# Side-chain swaps in a minibinder against a bacterial PTS EIIB protein

The target was a bacterial PTS EIIB type-2 domain-containing protein.

Target sequence: MAKKFIVGVTACQIGIAHTFMAAESLAQALEELGCEAKIETQGATGAENVVTEEDIAHADGAIIAADVKIKGKERFDPVPTLVCKTKEVMTVAAAKSVVEELLEAIN

Starting minibinder: SEEEEYEEIIKEYPEAVQERAKKIAEKIKKAGLVDPKTINRIVSDFRRAMREGDYEKAGESFIVLIILELILKAQQ

All structures and effects on binding were computed predictions, and none was measured.

## Binder helices 3 and 4 and the N-terminus

The first design carried L65K in binder helix 4. The starting binder, which served as the working design, could not be placed reliably on the target, so L65 had no assignable partner. The variant underperformed in silico and was also unplaced. Lysine puts a charge where leucine offers only hydrocarbon, which may have been costly in a nonpolar setting.

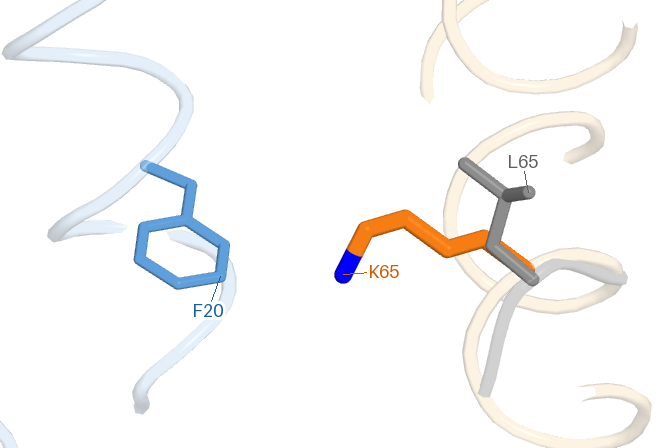
L65K beside target F20, with the old binder laid onto the new pose, the old side chain in gray, the new one in orange and target residues in blue. Each close-up shows one of several predicted models, with close polar atoms joined by dashes; a bond that most other predictions lack is treated as absent in the text.

V43D and F46L were made together in helix 3, at two hydrophobic residues whose contacts were unknown. This design was predicted to bind worse, and its position stayed uncertain. Both swaps reduced nonpolar surface, one by adding a carboxylate and the other by removing a ring, and either could have been responsible.

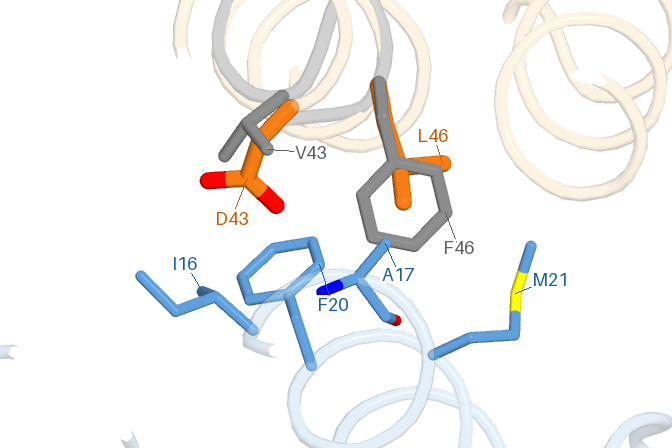
V43D and F46L with target I16, A17, F20 and M21, the old binder overlaid on the new pose.

Also in helix 3, N40T and R47L replaced an amide with a branched hydroxyl side chain and a cation with a hydrocarbon. Neither old residue had a defined partner. The pair underperformed the working design in silico. No dependable binding mode emerged, so the loss could not be traced to a contact.

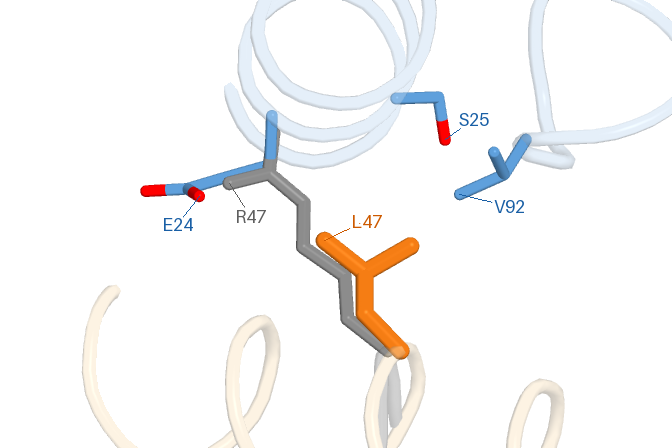
R47L with target E24, S25 and V92, the old binder overlaid on the new pose.

E2Q removed a negative charge near the start of helix 1 while preserving the side chain's shape. What E2 touched was undetermined. Predicted binding was about the same, and the swap was not kept. Q2 only grazed target loop residues Q13 and I14, consistent with a peripheral position.

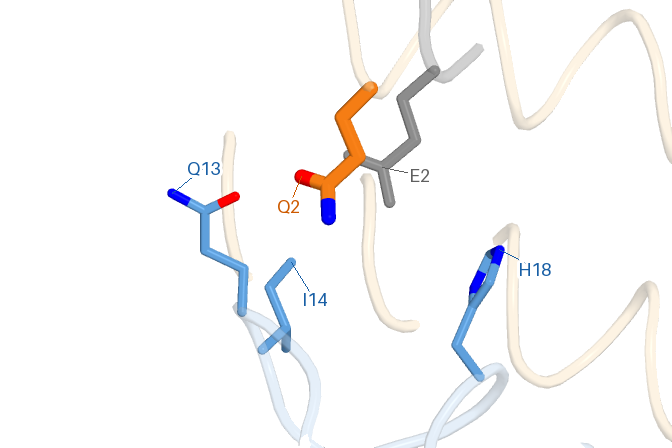
E2Q near target Q13, I14 and H18.

The next design added a ring hydroxyl in helix 3 through F46Y and a more flexible hydrophobic chain in helix 4 through L72M, both at positions without established contacts. It was predicted to bind worse. The complex remained ill defined, leaving unexplained why these conservative swaps carried a cost.

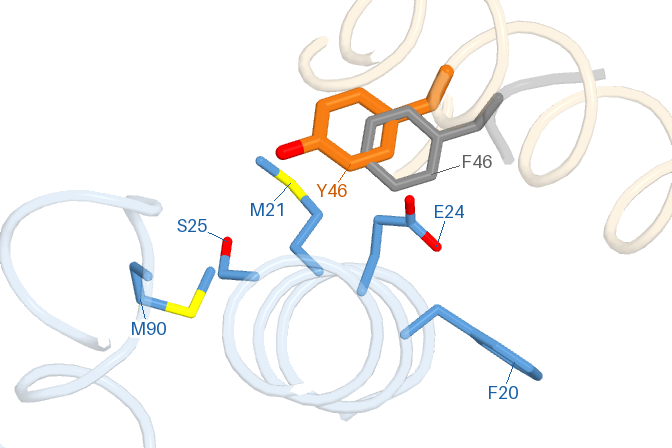
F46Y among target F20, M21, E24, S25 and M90.

E2R in helix 1 and E69R in helix 4 reversed the charges of two glutamates whose partners were unresolved. The resulting binder underperformed in silico and found no settled orientation. The shift in charge or the length of arginine might have been unfavorable, but the two positions could not be separated.

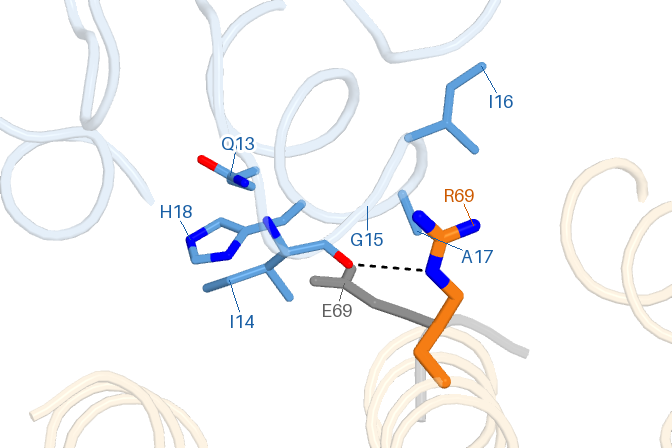
E69R beside the target stretch from Q13 to H18.

E69L alone exchanged that helix 4 glutamate, still without known contacts, for a nonpolar residue of similar size. Predicted binding was worse. Although this variant could not be positioned either, the single swap suggested that the carboxylate supplied something that leucine could not, such as a hydrogen-bond acceptor.

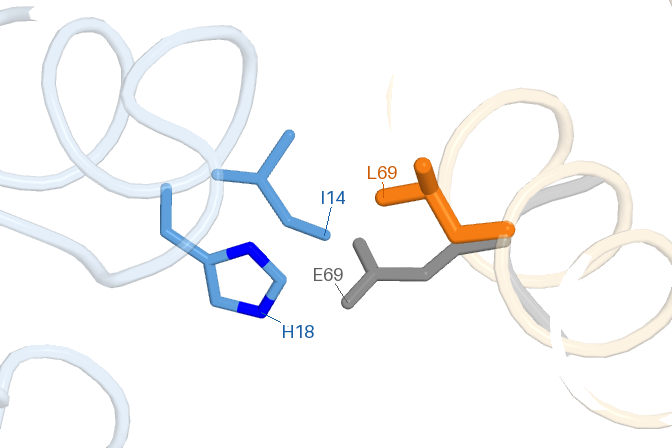
E69L with target I14 and H18, the old binder overlaid on the new pose.

P36L and R47Q replaced a rigid proline and a charged arginine in helix 3, neither with an identifiable partner. The design performed on a par with the working design in silico and was set aside. Its placement was equally uncertain, so this apparent tolerance said little about what a well-formed interface would need.

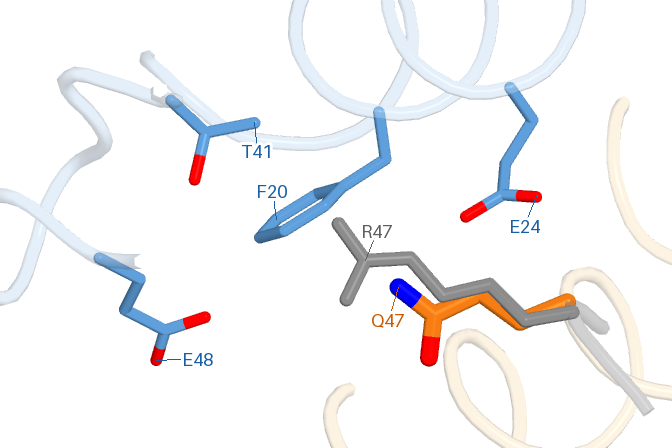
R47Q with target F20, E24, T41 and E48.

R47A and M50Y shortened one helix 3 side chain and installed an aromatic ring a turn away. The original residues had no mapped contacts. This combination was predicted to bind worse. Without a trustworthy model of the complex, the lost charge and the added bulk were both possible causes.

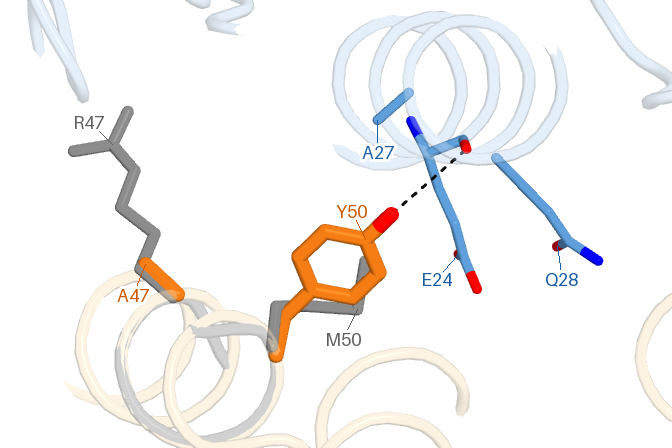
M50Y and R47A with target E24, A27 and Q28, the old binder overlaid on the new pose.

R47K retained a positive charge in helix 3, while E69F made the helix 4 glutamate aromatic, again with no prior contacts to go on. The design underperformed in silico and did not dock convincingly. Arginine, leucine and phenylalanine at binder position 69 had now all accompanied losses, which pointed toward a preference for glutamate, although only leucine was tested alone.

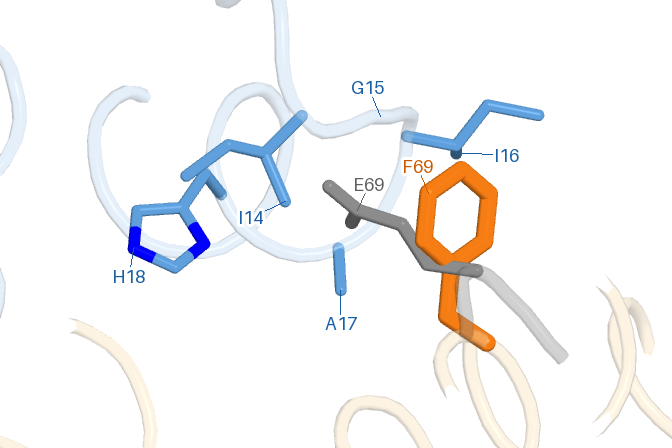
E69F beside target I14, G15, I16, A17 and H18.

Y6L removed an aromatic ring from helix 1, and V43W added a larger one to helix 3. Neither site had been located against the target. Binding was predicted to be worse, and the arrangement remained unclear. Crowding by tryptophan or loss of the tyrosine surface could have contributed.

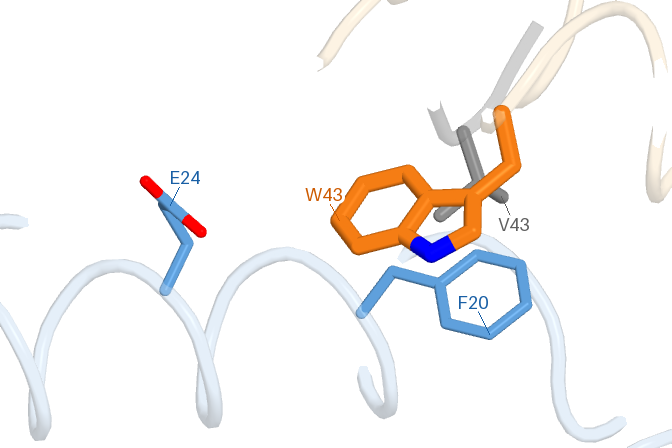
V43W next to target F20 and E24.

## Binder helix 4 and the target segment from I14 to A17

K73N replaced a long, charged side chain late in helix 4, whose contacts were unknown, with a short neutral amide. Predicted binding was essentially unchanged, so the starting sequence remained the working design. N73 rested against target I14, but a small polar group probably gained little from that hydrocarbon surface.

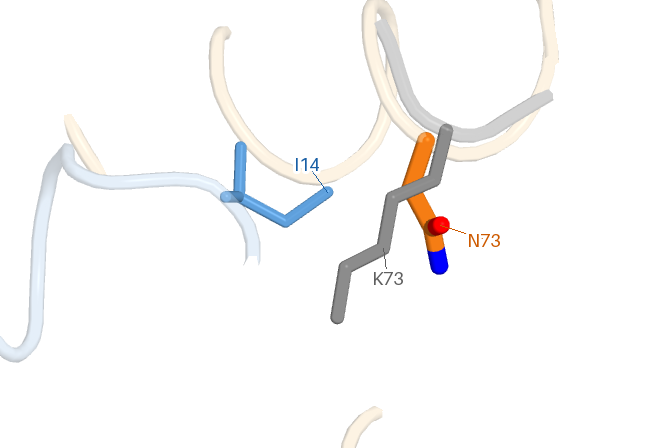
K73N beside target I14.

I66L and K73I were combined in helix 4, moving the branch point of one side chain and making the other hydrophobic. Neither old residue had a reliable contact. The pair outperformed the starting binder in silico and became the working design. The binder now adopted a defined position, with L66 against target A17 and I73 against target I14. Isoleucine plausibly matched the nonpolar I14 better than lysine or asparagine had, and leucine generally favors a helix more than isoleucine does. Neither swap was tested alone, so the gain belonged to the pair.

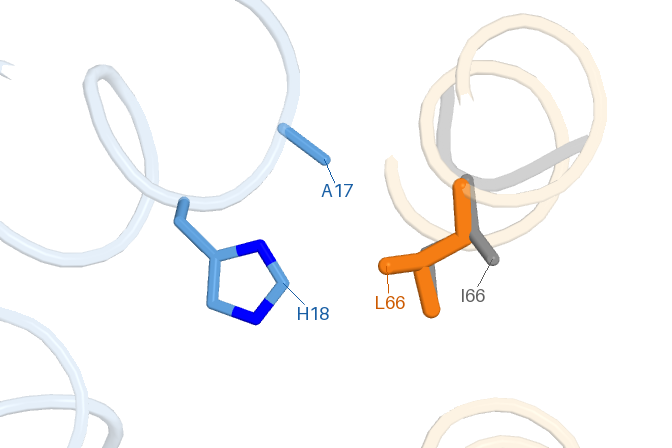
I66L with target A17 and H18.

## Binder helix 3 and its surroundings

R47A and L65F were then made in this working design. In helix 3, R47 had lain against target E24 and formed salt bridges with both E24 and E48 of the target. In helix 4, L65 had contacted target I16 and A17. The variant was predicted to bind far worse, and its position on the target became uncertain. Alanine could not pair with the two carboxylates, and phenylalanine may have been too bulky for the leucine site. The earlier neutral result with P36L and R47Q came from a binder with no established salt bridges to lose, so either swap here could have contributed.

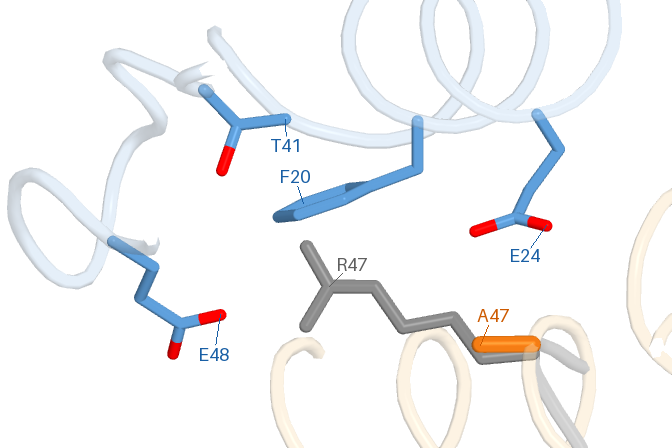
R47A with target F20, E24, T41 and E48, the variant overlaid on the earlier design's pose.

E19R reversed a charge in helix 2, and P36A removed the proline from helix 3. E19 had made no persistent target contact, while P36 had only brushed target T45. The design was predicted to bind about as well as the working design and was not carried forward. Neither new residue engaged the target consistently, suggesting that both lay outside the main binding surface.

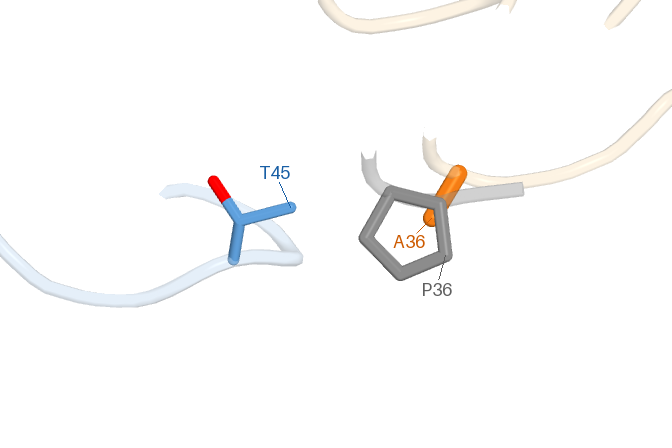
P36A near target T45.

F46R and R47K altered adjacent helix 3 residues. The F46 ring had sat against F20, M21 and E24 on the target helix, beside the salt bridges from binder R47 to target E24 and E48. This design underperformed in silico and lost its defined orientation. Arginine probably suited the nonpolar surface of target F20 and M21 poorly, and lysine has less reach and fewer hydrogen-bond donors than the arginine it replaced. Leucine, tyrosine and arginine at binder position 46 had each appeared in poorer designs, though always alongside another swap.

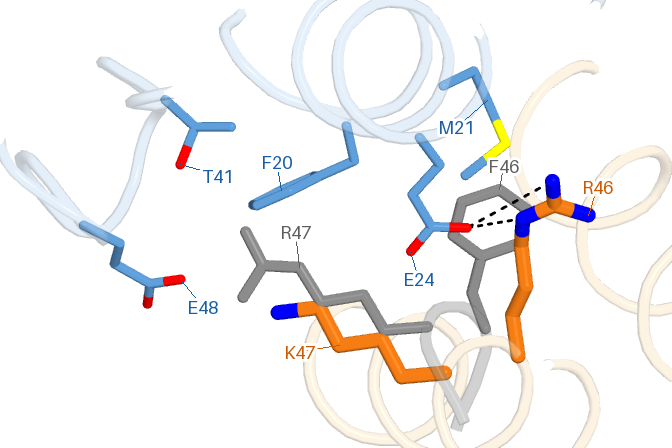
F46R and R47K with target F20, M21, E24, T41 and E48.

## Binder helix 1 and the loop before helix 3

I9E placed a carboxylate in helix 1, where the isoleucine had made no lasting contact with the target. The design outperformed the working design by a wide margin in silico and replaced it. E9 lay against target H18 and formed a hydrogen bond to it, and binder F62 in helix 4 also gained a contact with that histidine. Because the swap was made alone, the improvement could be assigned to it. Glutamate can accept a hydrogen bond from histidine, which isoleucine cannot, and this probably helped helices 1 and 4 engage the same target residue.

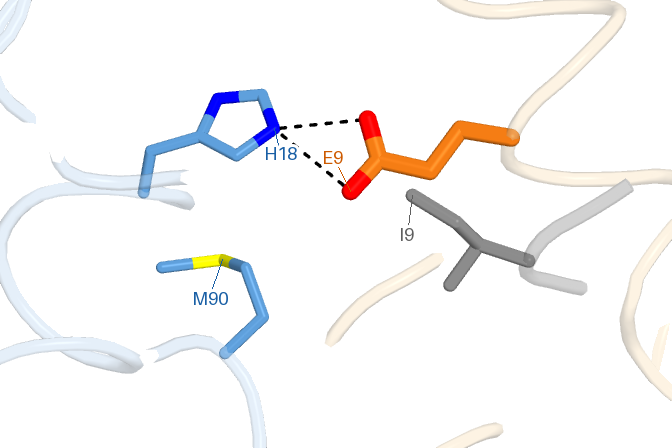
I9E with target H18 and M90.

E2Q and D35N converted two acids to their amides. E2 in helix 1 had made only glancing contact with target Q13, and D35, in a binder loop, had no consistent partner. The pair was predicted to bind better and was kept. The contacts did not explain the gain, since Q2 still only skimmed target Q13 and N35 remained unengaged. Reducing the binder's negative charge may have eased its approach to a site containing target E24 and E48. E2Q alone had been neutral, but in the starting sequence, so that comparison did not isolate D35N.

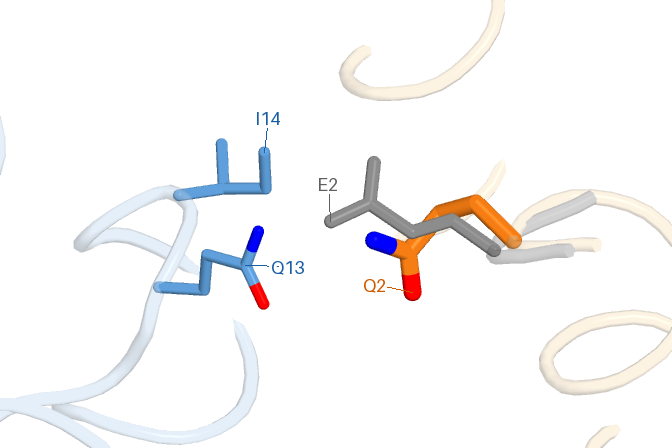
E2Q beside target Q13 and I14.

## The assembled interface

The best design carried E2Q, I9E, D35N, I66L and K73I. It was predicted to bind far better than the starting minibinder, and its interface was modelled with confidence.

Final sequence: SQEEEYEEEIKEYPEAVQERAKKIAEKIKKAGLVNPKTINRIVSDFRRAMREGDYEKAGESFIVLLILELILIAQQ

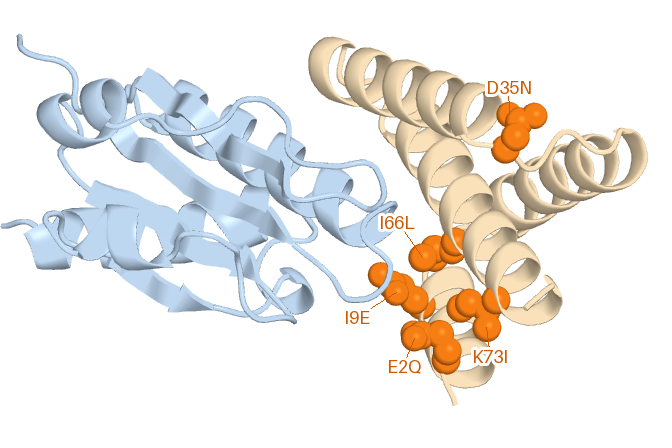
The whole final complex, with the target in pale blue, the binder in pale orange and the side chains that differ from the start as orange spheres.

The predictions favored a hydrophobic center on binder helices 3 and 4, bordered by specific polar contacts. On helix 3, I39 met target I16, V43 met target F20, and F46 covered target F20, M21 and E24. Binder M50 lay against target M21 and E24 and made a backbone hydrogen bond with target Q28. On helix 4, F62, L65 and L66 surrounded target A17, with F62 also reaching target H18 and M21, while I73 covered target I14. The favored pattern was phenylalanine at binder positions 46 and 62, methionine at 50, and branched aliphatic side chains at 39, 43, 65, 66 and 73.

Three polar features completed the modelled interface. Target H18 was best served by glutamate at binder position 9, the clearest single gain, with binder Y6 alongside. The target's acidic patch paired with binder arginines, R47 bridging to target E24 and E48 and R51 to target E24. Binder E69 lay along target I14 and I16 and hydrogen-bonded to the backbone of target A17, which may explain why nonpolar replacements fared poorly despite the nonpolar neighbors. The roles of binder I39, R51 and F62 rested on modelled contacts alone, as they were never swapped.

The predictions argued most directly against lysine at binder position 65 and leucine at 69. Paired swaps also cautioned against charged or bulkier residues at 43, 46 and 65, and against giving up R47 once its salt bridges had formed. Peripheral binder positions 19 and 36 tolerated change, and neutral amides at 2 and 35 were together preferred to acids. Overall, the predictions favored keeping the center nonpolar and closely fitted, and placing interface charges where the target offered a specific partner.